Biochemist: The target is CyaY, a bacterial iron-sulfur cluster assembly protein: MNESEFSQKVDDTLEQIEEVLDTAETDIDFMNNGGVLTVVCENKTQVIFTRQTPVKQLWLAAKSGGFHFDFNGETWARDSDGALLKDVLTAILSEQAGEQFSFDL

The starting design is a 69-residue minibinder: MSKKLVTLEEVEELAKEVSDGEFKDFIEEFLEELREYEKNDGDESDEEFQQMFIEFKAFLEIIKKQLEQ

The predicted pose of the binder on its target:
Amino acid sequence: MNESEFSQKVDDTLEQIEEVLDTAETDIDFMNNGGVLTVVCENKTQVIFTRQTPVKQLWLAAKSGGFHFDFNGETWARDSDGALLKDVLTAILSEQAGEQFSFDL
Amino acid sequence: MSKKLVTLEEVEELAKEVSDGEFKDFIEEFLEELREYEKNDGDESDEEFQQMFIEFKAFLEIIKKQLEQ
């Protein structure tokens, strides 16, 4: 995957996340500024997405820690253990927002 | 300013301004990755390095803005 394809994949992924968050029942705010997506949960805890283009990783910062995801050709998988972004993010938001989301990432 | 967009020193100084927050460990881990990358390649002006520094700086600036609220 080249940098252009990576950049497009990250942009598409963040847009998909934003679309799901737009359906939130709890008071969740989000802002995408310069390709960094910030999610502020009702309790004011945050989830932040950023990227590292040279290593082709999507980066996730949450209360539970920082996580790095590689695109495996089909979806984003955490580099440390292979956990899928959709599952990791669902768990994070369940804890931080108290809401269950379904991501098709 | 100069054509040299972002240095590791500049990124480290900005990181210190925001290192007291909940993302402290994430920030420190990433700084270590940048240091290792620079050490092995040795050229901050390399486009790949500049992209890494620019992207991390943008993240740090967003964290800084949130702390100022």

How does it sit?

Structural biologist: Its second and third helices lie across the target's beta sheet. Binder Phe23, Phe26, Phe30 and Phe59 cover a patch around target Ile48, Trp59 and Ala61, while binder Met52 meets target Gln52 and Pro54. Every structure and binding outcome here is computed rather than measured.

Biochemist: True or false: E33I, E48W and E55G together strengthen binding.

Structural biologist: False; predicted binding gets far weaker, and no reliable pose emerges. Glycine cannot make binder Glu55's side-chain hydrogen bonds to target Thr53 and may loosen the helix, though all three mutations alter contacting residues. The starting design stays.

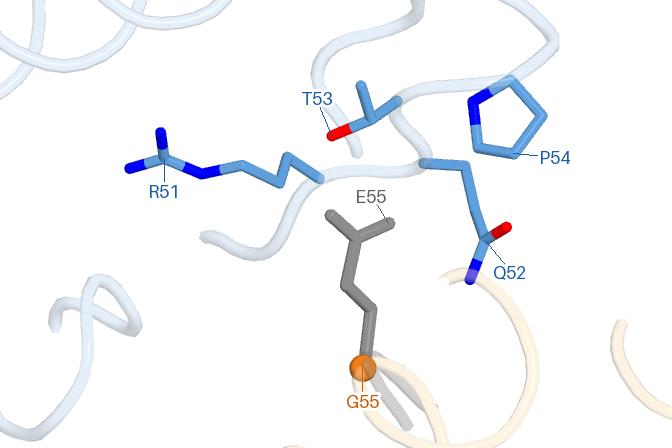
E55G overlaid on the earlier pose, with the old side chain gray, the new residue orange, and target Arg51, Gln52, Thr53 and Pro54 blue. Only one of the repeated predictions is pictured each time, with dashes for its possible hydrogen bonds; the text counts only contacts that most of the models share.

Biochemist: How would K4R, F30S and F59M change the interaction?

Structural biologist: They are predicted to strengthen it, and all carry forward. In a shifted pose, binder Met59 keeps phenylalanine's contacts with target Ile48 and Thr50 and adds Trp59, Leu60 and Ala61, perhaps because a flexible chain follows the sheet better. Binder Ser30 stays against target Trp59 and trades Gln52 for a hydrogen bond to His68. Binder position 4 makes no lasting contact either way.

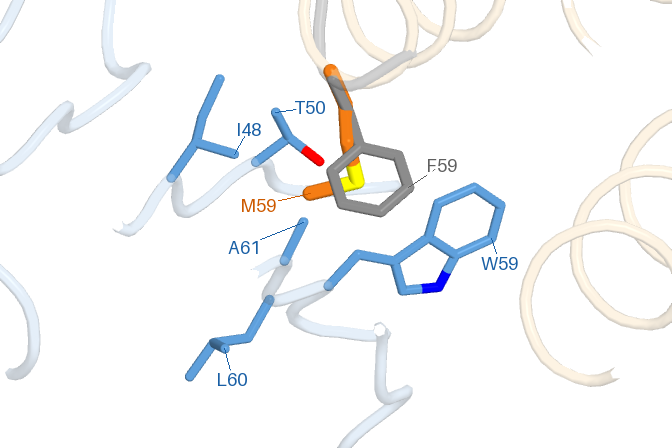
F59M, with the old binder overlaid on the new pose, beside target Ile48, Thr50, Trp59 and Ala61.

Biochemist: E22P, R35E, A58K and M59I would impair recognition. True?

Structural biologist: True, modelled recognition suffers, so they are dropped. The pose shifts, and binder Ile59 retains only target Ile48 and Thr50, suggesting that the branched chain lacks methionine's reach. Binder Pro22 loses target Ser64, although binder Lys58 gains a hydrogen bond to the target's Gly34 backbone.

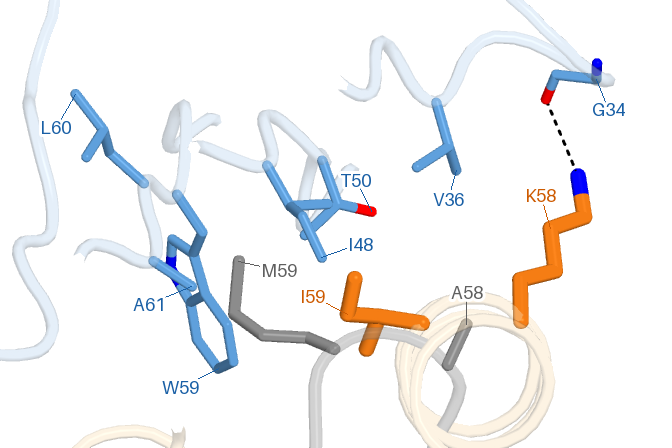
M59I and A58K with target Gly34, Ile48, Thr50 and Trp59.

Biochemist: True or false: E22P, F23Y and E48G strengthen binding.

Structural biologist: False; predicted binding weakens. The binder's ring at 23 moves from target Gly65 and Gly66 to Ala61. Binder Pro22 gives up target Ser64, and binder Gly48 only grazes target Pro54. That lost packing may outweigh removing a like charge near target Glu3.

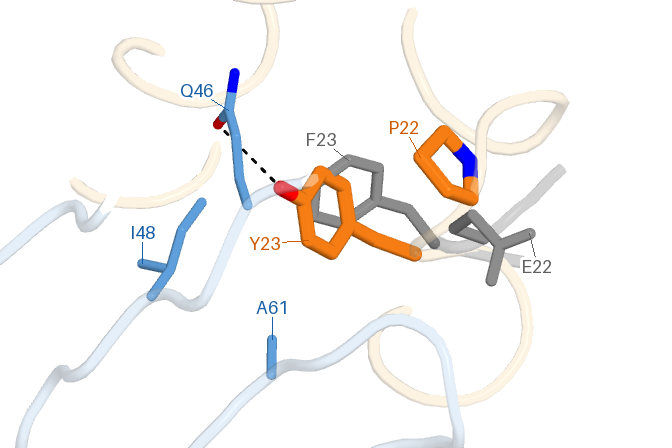
F23Y and E22P, with the old binder overlaid on the new pose, near target Gln46, Ile48 and Ala61.

Biochemist: How would F26Q and I62Y change the interaction?

Structural biologist: They would weaken it greatly, according to the prediction, leaving no dependable pose. Binder Phe26 lies on target Gly66, Phe67 and His68, where polar glutamine may be a poor substitute. Tyrosine could also be too bulky where binder Ile62 meets target Gln46 and Ile48.

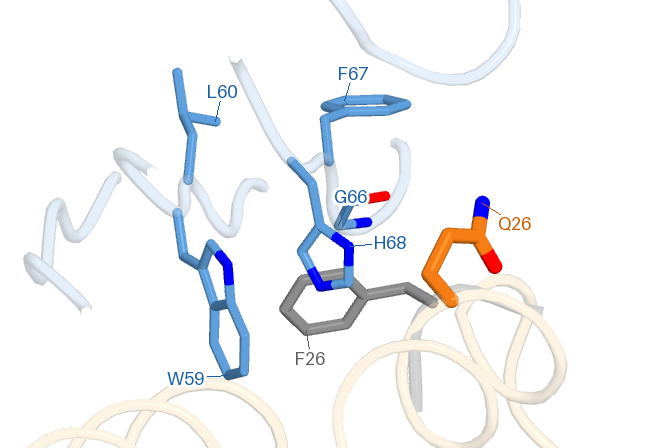
F26Q overlaid on the earlier pose, with target Trp59, Gly66, Phe67 and His68.

Biochemist: K16A, F23Y, E33K and I62A would impair recognition. True?

Structural biologist: Not true; predicted recognition improves, making this the best design so far. Binder Glu33 touches only target Trp59, whereas lysine adds target Gln57, His68 and a salt bridge to Asp79, so positive charge plausibly suits this spot. Binder Tyr23 hydrogen-bonds to the target's Ala62 backbone, though the same mutation also appears in an unsuccessful step. Binder Ala62 keeps target Ile48 but loses Gln46, and binder Ala16 is outside the interface.

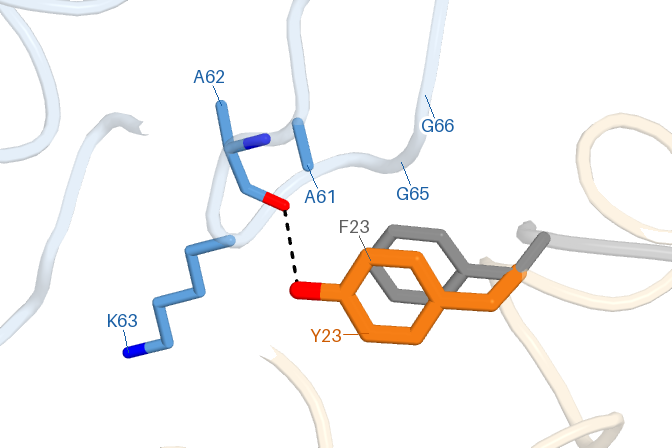
F23Y with target Ala61, Ala62, Gly65 and Gly66.

Biochemist: True or false: E22A and L34F strengthen binding.

Structural biologist: False; computed binding is essentially unchanged, so neither is kept. Binder Phe34 settles against target Gln52 and Trp59, where leucine only brushes Gln52, while binder Ala22 has less contact with target Ser64. The effects may cancel, or both may be small.

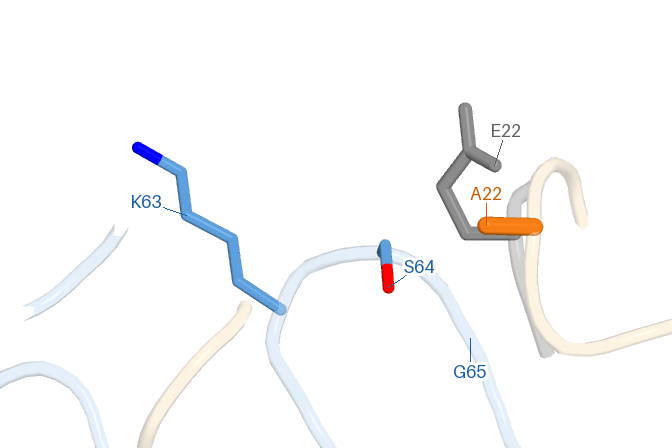
E22A with target Lys63, Ser64 and Gly65.

Biochemist: What would K3L and A58L do to the interaction?

Structural biologist: They are expected to strengthen it, and both join the best design so far. Binder Leu58 just reaches target Val36 and Ile48, unlike alanine, perhaps adding a little hydrophobic cover. Binder position 3 has no lasting contact before or after, so the contacts explain little of the gain.

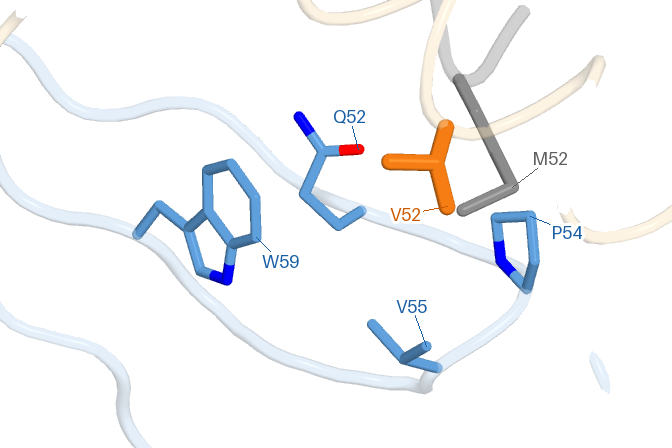
A58L with target Val36.

Biochemist: Before building on that, take the design as it stands without K3L and A58L. S30I, M52V and A62L would impair its recognition. True?

Structural biologist: True, and that step comes earlier in the sequence, so here is the whole account in its proper order.

Biochemist: Go on from E22A and L34F.

Structural biologist: S30I, M52V and A62L come next, and predicted binding falls sharply, with no reliable pose. Isoleucine cannot make binder Ser30's hydrogen bond to target His68, valine may fit target Gln52 and Pro54 less well than binder Met52, and binder Leu62 adds bulk near target Ile48. All are dropped; K3L and A58L then follow and are kept.

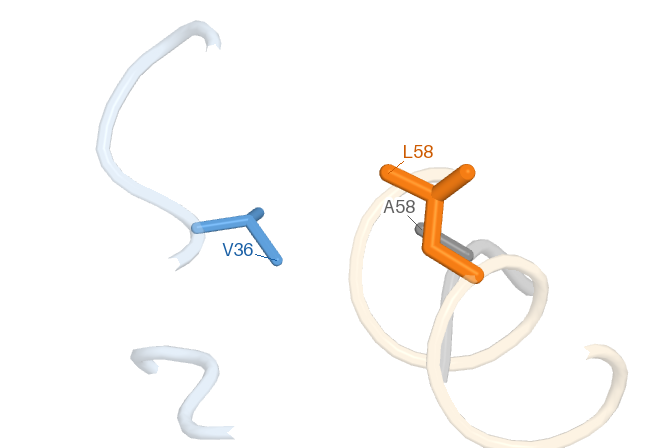
A58L beside target Val36.

Biochemist: True or false: E22P and E36K strengthen binding.

Structural biologist: False; modelled binding weakens. Binder Glu22 rests on target Ser64, whereas proline only skims that loop, and binder position 36 stays out of contact. Every step containing Pro22 has fared worse while alanine is tolerated, so backbone restriction may be responsible.

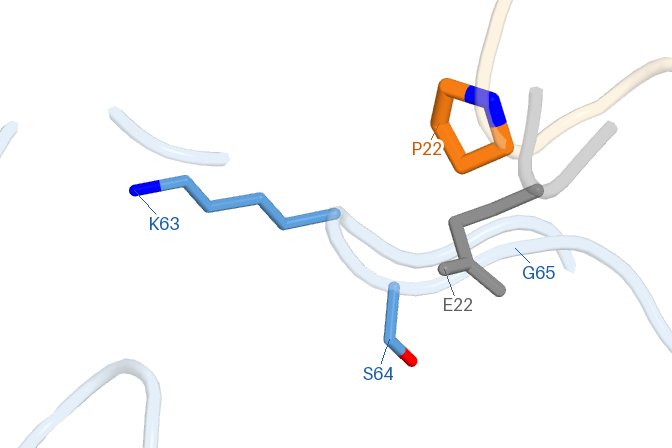
E22P with target Lys63, Ser64 and Gly65.

Biochemist: How would Y23S, F26W and E55Y change the interaction?

Structural biologist: They are predicted to weaken it greatly. Binder Ser23 loses tyrosine's packing and its hydrogen bond to target Ala62. Binder Trp26 hydrogen-bonds to target Gly66 and His68 but leaves Trp59 and Phe67, while binder Tyr55 bonds to the target's Gly34 backbone. These new bonds apparently cannot repay the losses.

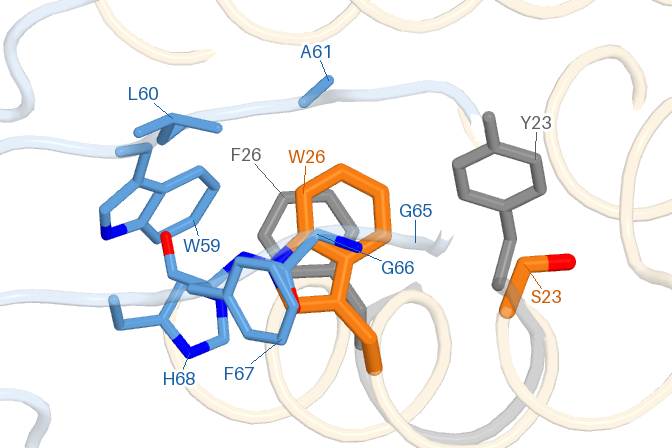
F26W and Y23S with target Trp59, Gly66, Phe67 and His68.

Biochemist: Y23L, K33Q, M52L and M59Q would impair recognition. True?

Structural biologist: True, predicted recognition is severely impaired. Binder Leu23 lacks the hydroxyl to bond with target Ala62, and binder Gln33 loses the salt bridge to target Asp79. Binder Gln59 hydrogen-bonds to target Thr50 but abandons Ile48, Leu60 and Ala61, probably a poor trade on a hydrophobic patch. Binder Leu52 adds target Val55 without rescuing the design.

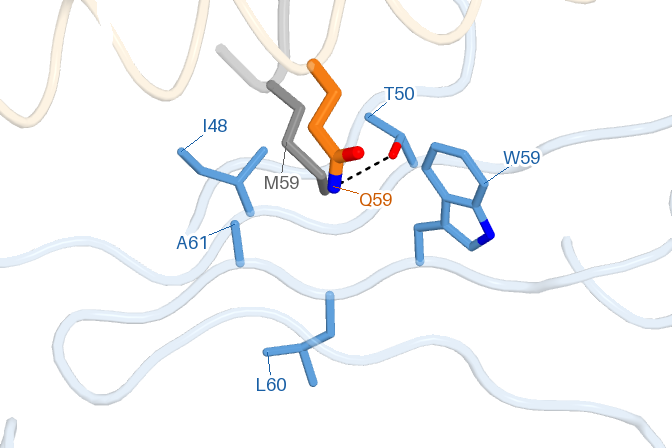
M59Q with target Ile48, Thr50, Trp59, Leu60 and Ala61.

Biochemist: True or false: F26T, F56I and I63M strengthen binding.

Structural biologist: False; computed binding gets far weaker. Binder Thr26 bonds to the backbone of target Gly65 and Gly66 but loses Trp59, Phe67 and His68, possibly because it is too small. Binder Ile56 still touches target Trp59, and binder position 63 moves from target Ala61 to Ile48 as the pose shifts.

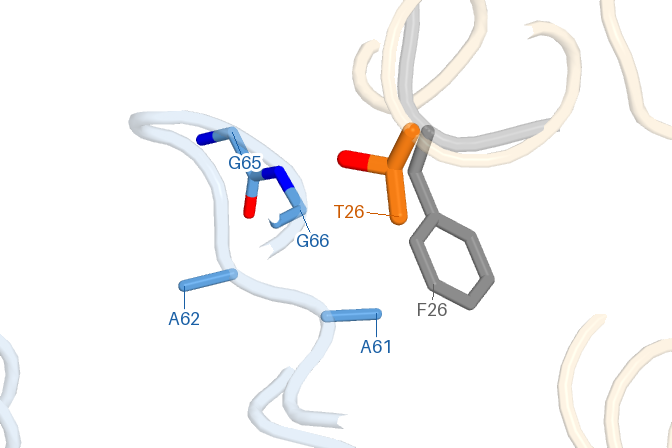
F26T, with the old binder overlaid on the new pose, beside target Ala61, Gly65 and Gly66.

Biochemist: How would E22H, E29W, M52F and I63R change the interaction?

Structural biologist: They are expected to weaken it sharply, with no trustworthy pose to show why. Arginine brings charge where binder Ile63 meets target Ala61, and phenylalanine may be too rigid for binder Met52's place against target Gln52 and Pro54.

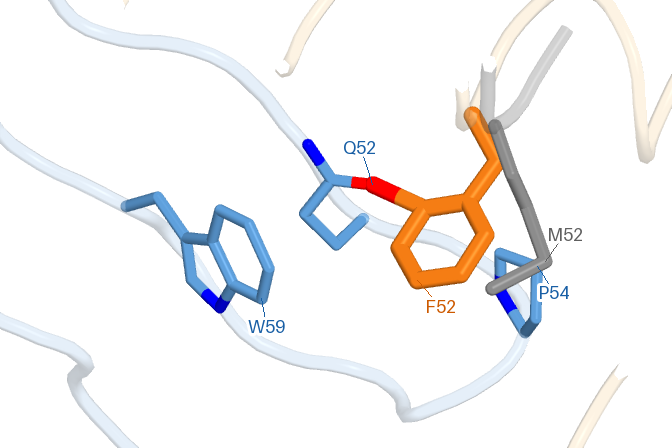
M52F with target Gln52, Pro54 and Trp59.

Biochemist: F26I, Y37K and M52S would impair recognition. True?

Structural biologist: True, modelled recognition is far poorer. Binder Ile26 touches only target Ala61 and Gly66, suggesting that hydrophobicity alone cannot replace the ring. Binder Lys37 nearly loses tyrosine's contact with target Pro54, although binder Ser52 adds a hydrogen bond to target Gln52. The pose shifts, breaking binder Tyr23's bond to target Ala62.

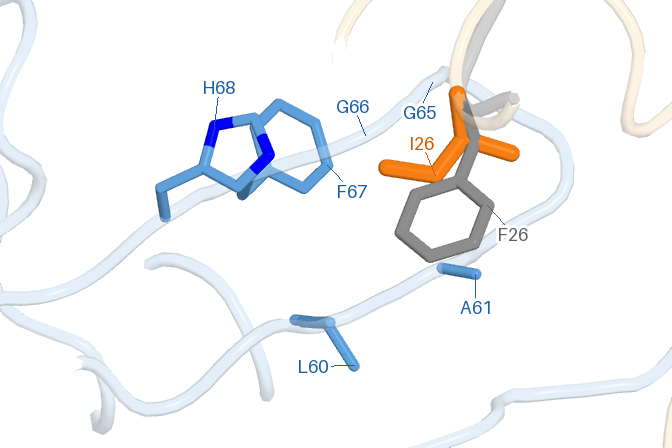
F26I, with the old binder overlaid on the new pose, beside target Ala61, Gly66, Phe67 and His68.

Biochemist: True or false: F26W, K33R, Y37Q and E48F strengthen binding.

Structural biologist: False; predicted binding drops steeply. Binder Arg33 preserves the salt bridge, and binder Phe48 meets target Pro54 as binder Gln37 leaves it. But binder Trp26 moves off target Trp59, Phe67 and His68 toward Leu60 and Ala61. The larger ring may contribute to the shifted pose.

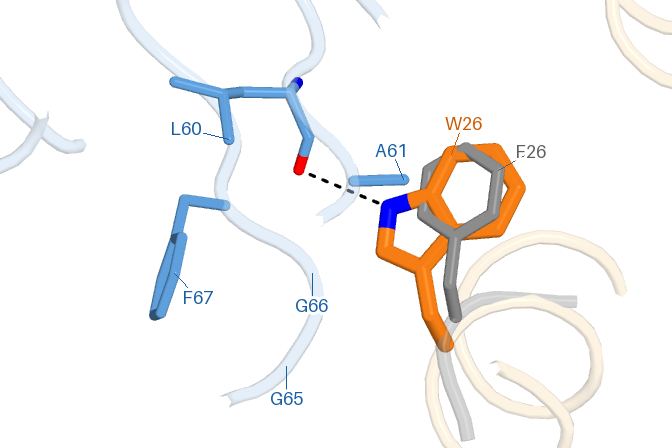
F26W, with the old binder overlaid on the new pose, beside target Leu60, Ala61 and Gly66.

Biochemist: How would M52L and Q66H change the interaction?

Structural biologist: They would weaken it, in the prediction. Binder Leu52 keeps methionine's contacts and adds target Val55. Binder His66 rests on target Thr45 and Gln46 but loses glutamine's hydrogen bond to the Gln46 backbone. That is a plausible cost, though leucine may share the blame.

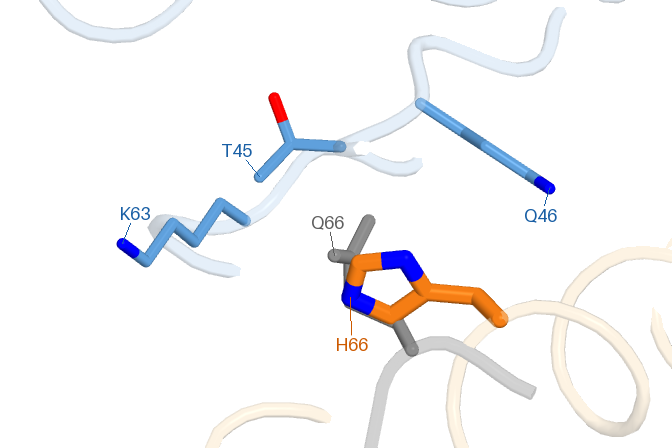
Q66H with target Thr45, Gln46 and Lys63.

Biochemist: E13R, K24R and F53M would impair recognition. True?

Structural biologist: Not true; predicted recognition improves greatly, and all are kept. None of these binder positions holds a lasting target contact before or after, so the contacts don't explain it. Altered overall charge or internal helix packing is only a guess.

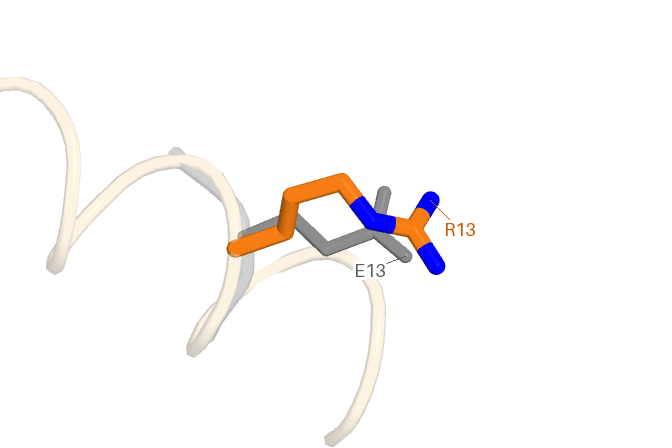
E13R, with no target residue close enough to be drawn.

Biochemist: Which design is best overall?

Structural biologist: That one, predicted to bind far better than the start. It carries K3L, K4R, E13R, K16A, F23Y, K24R, F30S, E33K, F53M, A58L, F59M and I62A: MSLRLVTLEEVERLAAEVSDGEYRDFIEESLEKLREYEKNDGDESDEEFQQMMIEFKLMLEAIKKQLEQ

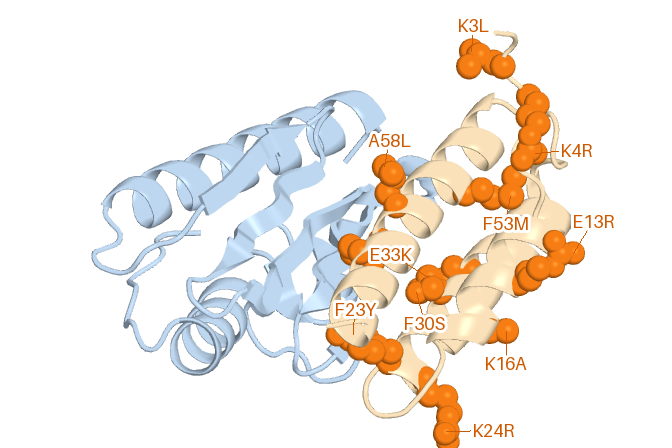
The final complex, with the target pale blue, the binder pale orange and side chains that differ from the start as orange spheres.

Biochemist: What does this target want from a binder?

Structural biologist: The predictions favor hydrophobic cover of the sheet, with binder Phe26 against target Trp59, Gly66, Phe67 and His68, and flexible binder Met59 reaching from target Ile48 to Ala61. Binder Phe56, Ala62 and Ile63 extend that cover, while binder Tyr37 and Met52 meet target Pro54.

Around this, they favor hydrogen bonds from binder Tyr23 and Gln66 to the target backbone at Ala62 and Gln46, small polar binder Ser30 beside target His68, and positive binder Lys33 facing target Asp79.

They disfavor binder variants with proline at 22, replacements for Phe26, Met52 or Met59, or new hydrogen bonds gained at the expense of central packing. Because the mutations come in groups, each single-position preference remains an inference.